# Designing a nanobody against a Paenibacillus integrase

Our target is a site-specific integrase from Paenibacillus, possibly just one domain of it.

Target sequence: MNYIQGFEAYLRSKDRSENTVSCYIRDVLQFIAWYRGKTEYGLDKWIELDGVEYKKVLQSTNQAILTINRKIASINVFSQWMHQQGYIKEEIHIEAVRNKVVRQYRVVRSRSFCR

Starting nanobody, numbered sequentially along the chain: QVQLVESGGGLVQAGGSLRLSCAASGRISISYDVGWFRQAQGKEREFVATINWFDGRTYYTNSVKGRFTISRDDATNTVYLQMNSLKPEDTAIYYCAAGYINVDYIGIGPSDYKYWGQGTQVTVSS

Predicted complex (target, then binder):
């Protein structure tokens, strides 16, 4: 089974707009490119430590915390789907980055972020 | 929806070089691999090389490593296959193909690709 094709179909089955689907796919492809650049193992060998490492990579960039957390959310949805499909043994959950500067705002993922 | 048109095939002597082009009409999705397959007379279509459209990473079948180079030009939606040190056993119809990124690139076959070009003949004489 092709992971990208299957995940795209899954997102569309959730009534996600085309822009939202593209945003999830882009975030997941960015993670996969990083994962494949660091290991010879297939994506089915994805473990929690890989998620922790990727979060550190994202934090080392000059991206806004809200952008980093959107990418983390995309990867968590992908992990959940992979687990539901039996591709990985355990669901991988990456904890969001806490924003010490922004207090009460929660930016709900919207089409404007996934454009 | 992608339309693929190959060009650059022809007759070349062993040891020579050819450059194949695959022009895509329409936008290639970032979710796609674009690559080359070949089919010698009487044989099954076999994987040659592919390029990941998102990150540009390349993969080759063992028999062409070091001799063939796949590349792309995003501005023109064109994929190239530079074929050097050609051998008679490279003689085949070469097909451009596009399909969803194969994350692990294990056992790449024709069933992994949805869109296909018409093919271009490459003949390597001894």

Every structure and every verdict on binding here is a prediction from modelling, not a measurement.

## CDR3 beside target R36

We begin with D104E in the nanobody's CDR3. D104 forms a salt bridge with target R36, hydrogen-bonds to the backbone of target L43, and lies against target G42, near the like-charged target D44. The mutant is predicted to bind more strongly than the starting design, and becomes the current lead.

E104 keeps the salt bridge and hydrogen bond and now reaches target Y3, while binder I101 loses touch with target L29. The longer side chain leaves G42 and D44 behind, so it may be easing a charge repulsion.

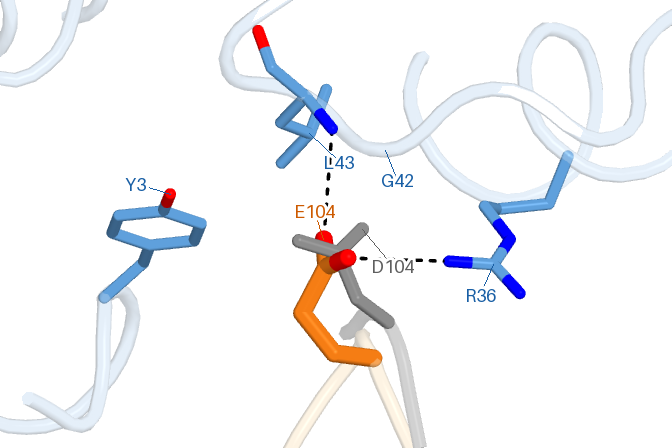
D104E is shown with target Y3, R36, G42 and L43, with the old side chain gray, the new one orange and the target's residues blue. In every panel, a dashed line is a polar contact in that particular model; the discussion ignores those that don't recur across predictions.

## CDR1 along the target's helices

Next comes I30V+S31G. Binder I30 rests on target I25 and R26, while S31 just brushes target I4, E8 and I25. The pair is expected to weaken binding greatly. No reliable pose emerges, and this mutant alone cannot tell us which mutation is responsible.

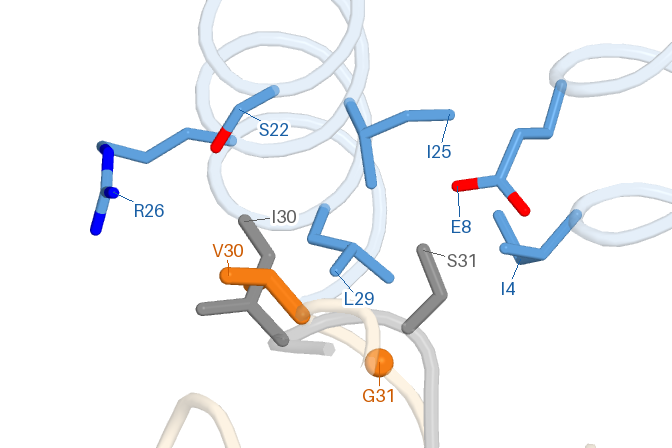
I30V+S31G is overlaid on the earlier design's pose, with target I4, E8, S22, I25, R26 and L29.

Now take S31G alone, removing the serine that grazes target I4, E8 and I25. This variant shows far poorer predicted binding than the current lead, again without a settled pose. Glycine is therefore enough to do the damage. Such light contacts hardly explain it, but the extra flexibility may unsettle CDR1.

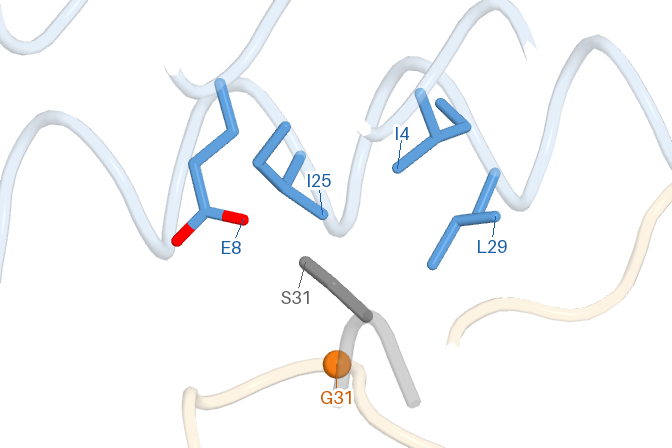
S31G is shown with target I4, E8, I25 and L29.

S29T adds a methyl group to a binder serine with no consistent target contact. For predicted binding, this is very harmful. T29 makes no consistent contact either, and binder I101 even regains target L29, so the contacts leave the result unexplained.

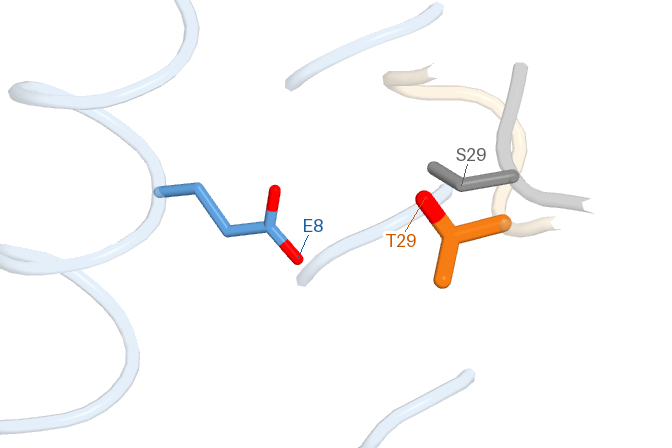
S29T is shown with target E8.

## CDR3 at the target's N-terminal helix

Consider Y100R+V103F. Binder Y100 lies against target Q5 and E8 and hydrogen-bonds to E8, while V103 nestles against target Y3, I4 and I32. In the model, the pair appears to compromise binding severely, and no dependable pose is found. Arginine might have paired with E8, but it gives up the aromatic ring, and phenylalanine may crowd the valine's site.

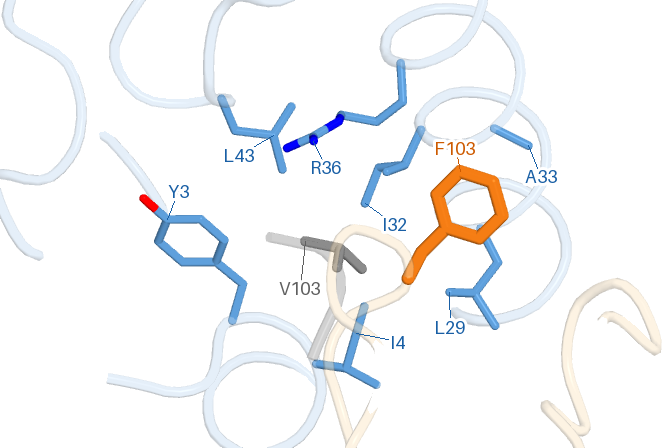
V103F is overlaid on the earlier design's pose, with target Y3, I4, L29, I32, A33, R36 and L43.

## The loops around target I25, R26 and L29

In I30V+Y105R, binder I30 is the residue resting on target I25 and R26, and Y105 in CDR3 has no stable contact. The nanobody with both mutations is predicted to be a stronger binder, and takes over as the current lead, with D104E retained.

V30 holds the same partners, and R105 stays off the target. Binder I101 recovers target L29, while V103 loses target Y3. A smaller residue at position 30 may let the loops settle differently, but we cannot credit either mutation alone.

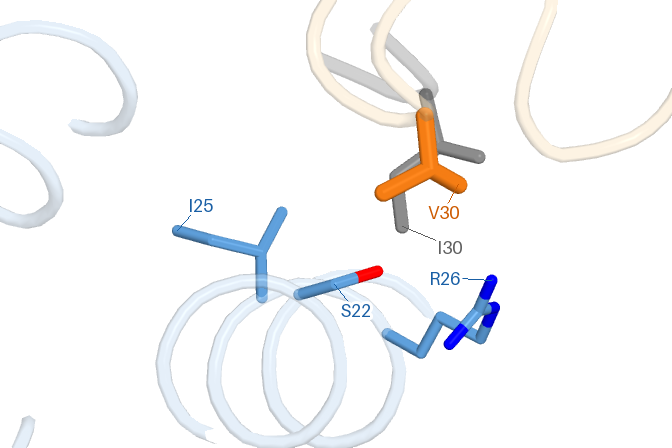
I30V is shown with target S22, I25 and R26.

We turn to S29Y+F54N. Binder S29 skims target E8, and F54 in CDR2 covers target R26, L29 and Q30. These mutations are expected to weaken binding sharply, and the model cannot place the nanobody with confidence. Small, polar asparagine probably replaces that ring poorly, though the bulky tyrosine could also be responsible.

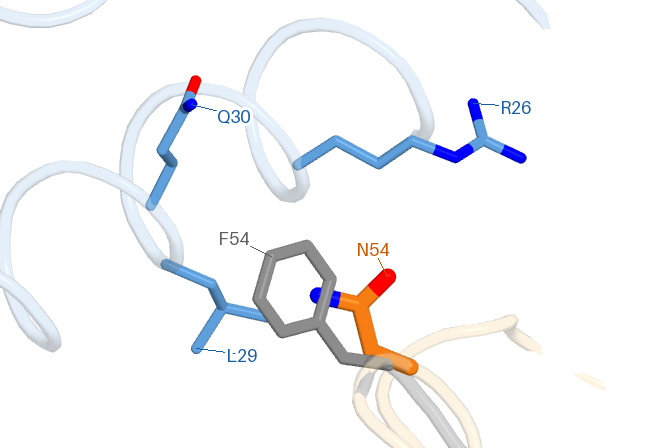
F54N is overlaid on the earlier design's pose, with target R26, L29 and Q30.

Next is S31G+N52S. In the current lead, binder S31 hydrogen-bonds to target E8, while N52 in CDR2 has no regular partner. The variant shows poorer computed binding.

G31 only grazes target I4, I25 and L29, and binder V30 loses target R26. Binder S29 now hydrogen-bonds to target E8, and binder R27 forms a salt bridge with target E18. Those new contacts apparently fall short of compensating, consistent with glycine disturbing CDR1, although N52S may contribute.

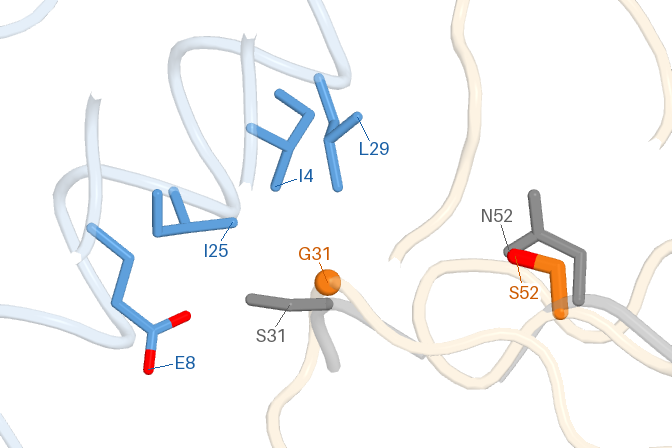
S31G+N52S is shown with target I4, E8, I25 and L29.

## CDR2 and CDR3 across the hydrophobic surface

F54V+V103P changes the binder ring covering target R26, L29 and Q30, and the valine touching target I4 and I32. For binding, the combination is predicted to be highly damaging, and it yields no trustworthy pose. Valine may be too short to span the ring's patch, and proline may distort CDR3.

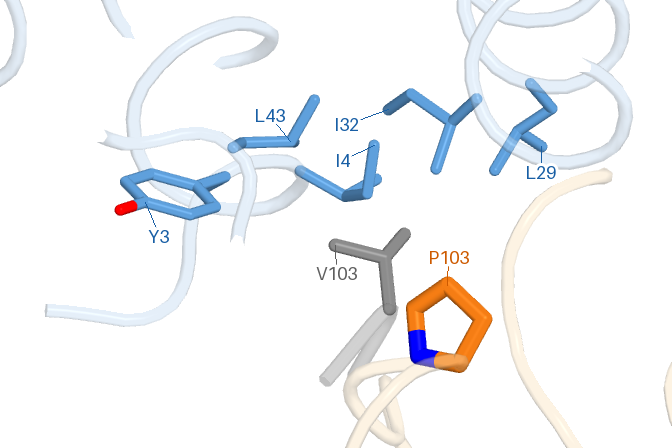
V103P is overlaid on the earlier design's pose, with target Y3, I4, L29, I32 and L43.

F54M+Y100N replaces two binder aromatics: F54, over target R26, L29 and Q30, and Y100, which lies on target Q5 and E8 and hydrogen-bonds to E8. By the calculations, the pair appears to cost a great deal of binding, leaving no clear pose. Flexible methionine and short asparagine both lack a broad, flat face, and either loss could matter.

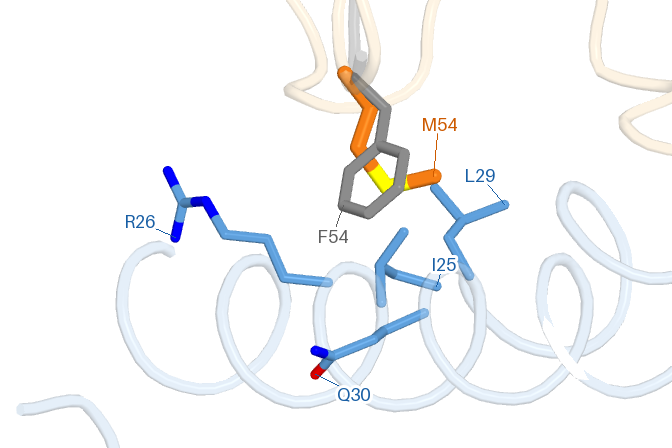
F54M is overlaid on the earlier design's pose, with target I25, R26, L29 and Q30.

## Loop positions off the contact surface

D33V+K114Q removes a charge from CDR1 and another from CDR3, at residues with no lasting target contact. This nanobody is a stronger predicted binder than the current lead, so we carry both mutations forward.

Neither V33 nor Q114 engages the target, so the contacts offer no explanation. An indirect effect on loop shape or electrostatics is possible, from either mutation or both.

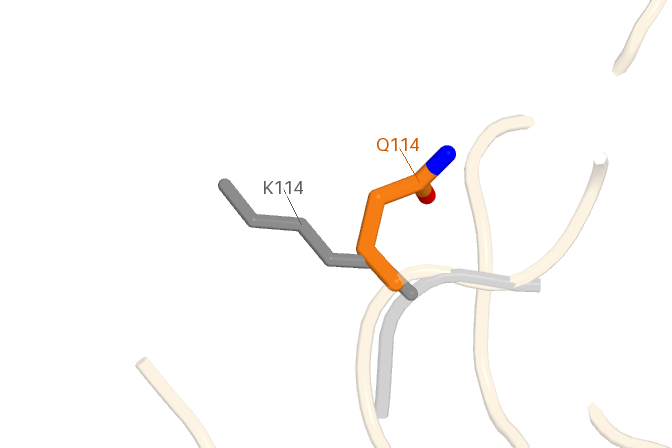
K114Q is shown with no target residue near enough to draw.

## CDR3 and CDR1 around target I4

Now consider Y100V+V103P. Binder Y100 touches target I4, Q5 and E8, and V103 touches target I4 and I32. The pair is expected to weaken binding substantially.

V100 keeps I4 and Q5 and makes a backbone hydrogen bond to target N2, but no longer reaches E8. P103 keeps the valine's partners. Binder N102 gains contact with target N2, while E104 loses target Y3. Lost coverage of E8 and a constrained backbone are both plausible causes.

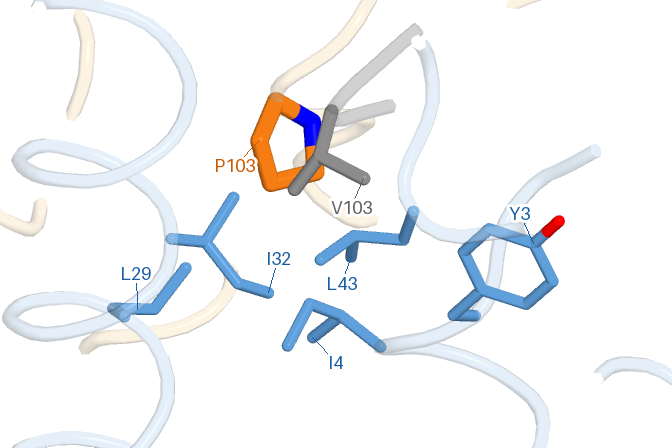
V103P is shown with target Y3, I4, L29, I32 and L43.

V30H+I101F alters binder V30, on target I25 and R26, and I101, which touches target L29 and hydrogen-bonds through its backbone to target N2. The variant shows much poorer modelled binding, with no convincing pose. Both mutations put rings where branched aliphatic side chains sat, so crowding is a reasonable guess.

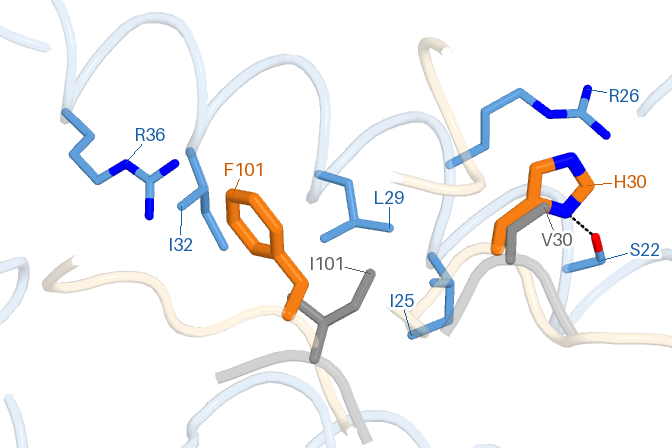
V30H+I101F is shown with target S22, I25, R26, L29, I32 and R36.

Y100W+V103M enlarges the binder tyrosine on target I4, Q5 and E8, and the valine on target I4 and I32. For predicted binding, this is strongly detrimental.

W100 retains only Q5. M103 keeps I32 and reaches target L29 and A33, and binder E104 loses target Y3. Neither new residue touches I4, suggesting that the added bulk shifts CDR3 off that part of the target.

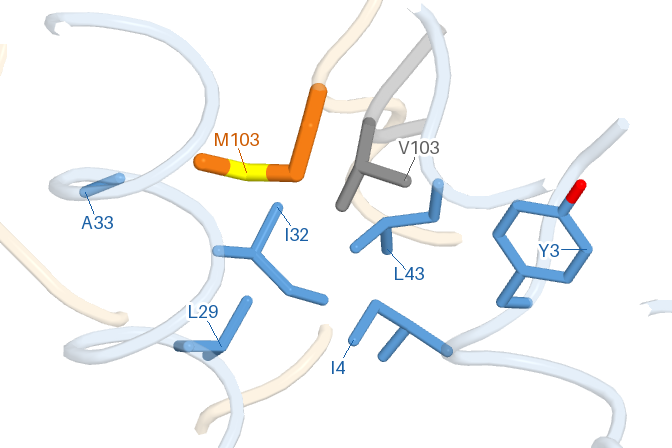
V103M is shown with target Y3, I4, L29, I32, A33 and L43.

S31I replaces the binder serine that hydrogen-bonds to target E8. Computationally, it appears to compromise binding badly, and no credible pose remains. Isoleucine adds hydrophobic bulk beside a carboxylate. Together with the glycine mutants, this suggests that the position suits a small, polar side chain.

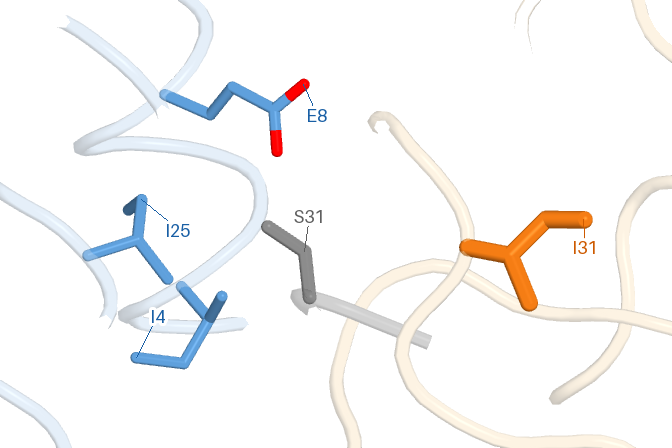
S31I is overlaid on the earlier design's pose, with target I4, E8 and I25.

## What this target wants

The best design overall carries I30V+D33V+D104E+Y105R+K114Q. It has a confidently modelled interface and is predicted to bind far better than the starting nanobody.

Its sequence: QVQLVESGGGLVQAGGSLRLSCAASGRISVSYVVGWFRQAQGKEREFVATINWFDGRTYYTNSVKGRFTISRDDATNTVYLQMNSLKPEDTAIYYCAAGYINVERIGIGPSDYQYWGQGTQVTVSS

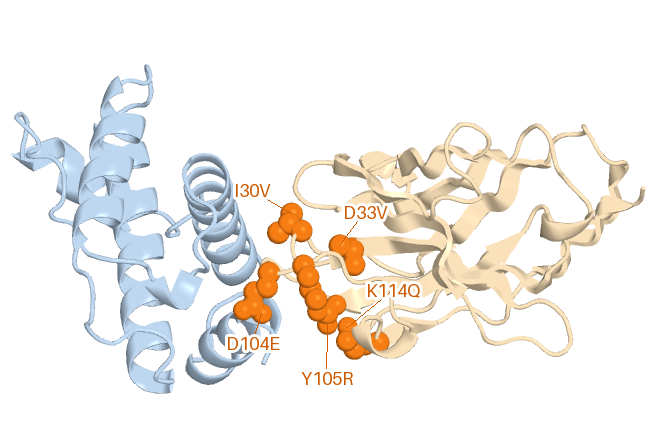
The whole final complex is shown with the target pale blue, the binder pale orange and the side chains that differ from the start as orange spheres.

The predictions favor compact, branched hydrophobic residues at three binder positions: V30 on target I25 and R26, I101 on target L29 with its backbone bonded to target N2, and V103 on target I4 and I32. They favor aromatic faces at two others: F54 across target R26, L29 and Q30, and Y100 across target I4, Q5 and E8. These preferences all come from paired mutations, so each is tentative.

Single mutations give firmer evidence. The predictions favor serine at binder position 31, hydrogen-bonded to target E8, and serine over threonine at 29. They prefer glutamate to aspartate at 104, although the final model retains only its contact with target Y3 and not the salt bridge to target R36. Binder V33, R105 and Q114 accompany predicted gains without consistently touching the target.

What the predictions disfavor is glycine or isoleucine at 31, loss of either aromatic ring, tryptophan at 100, rings at 30 and 101, and proline or extra bulk at 103.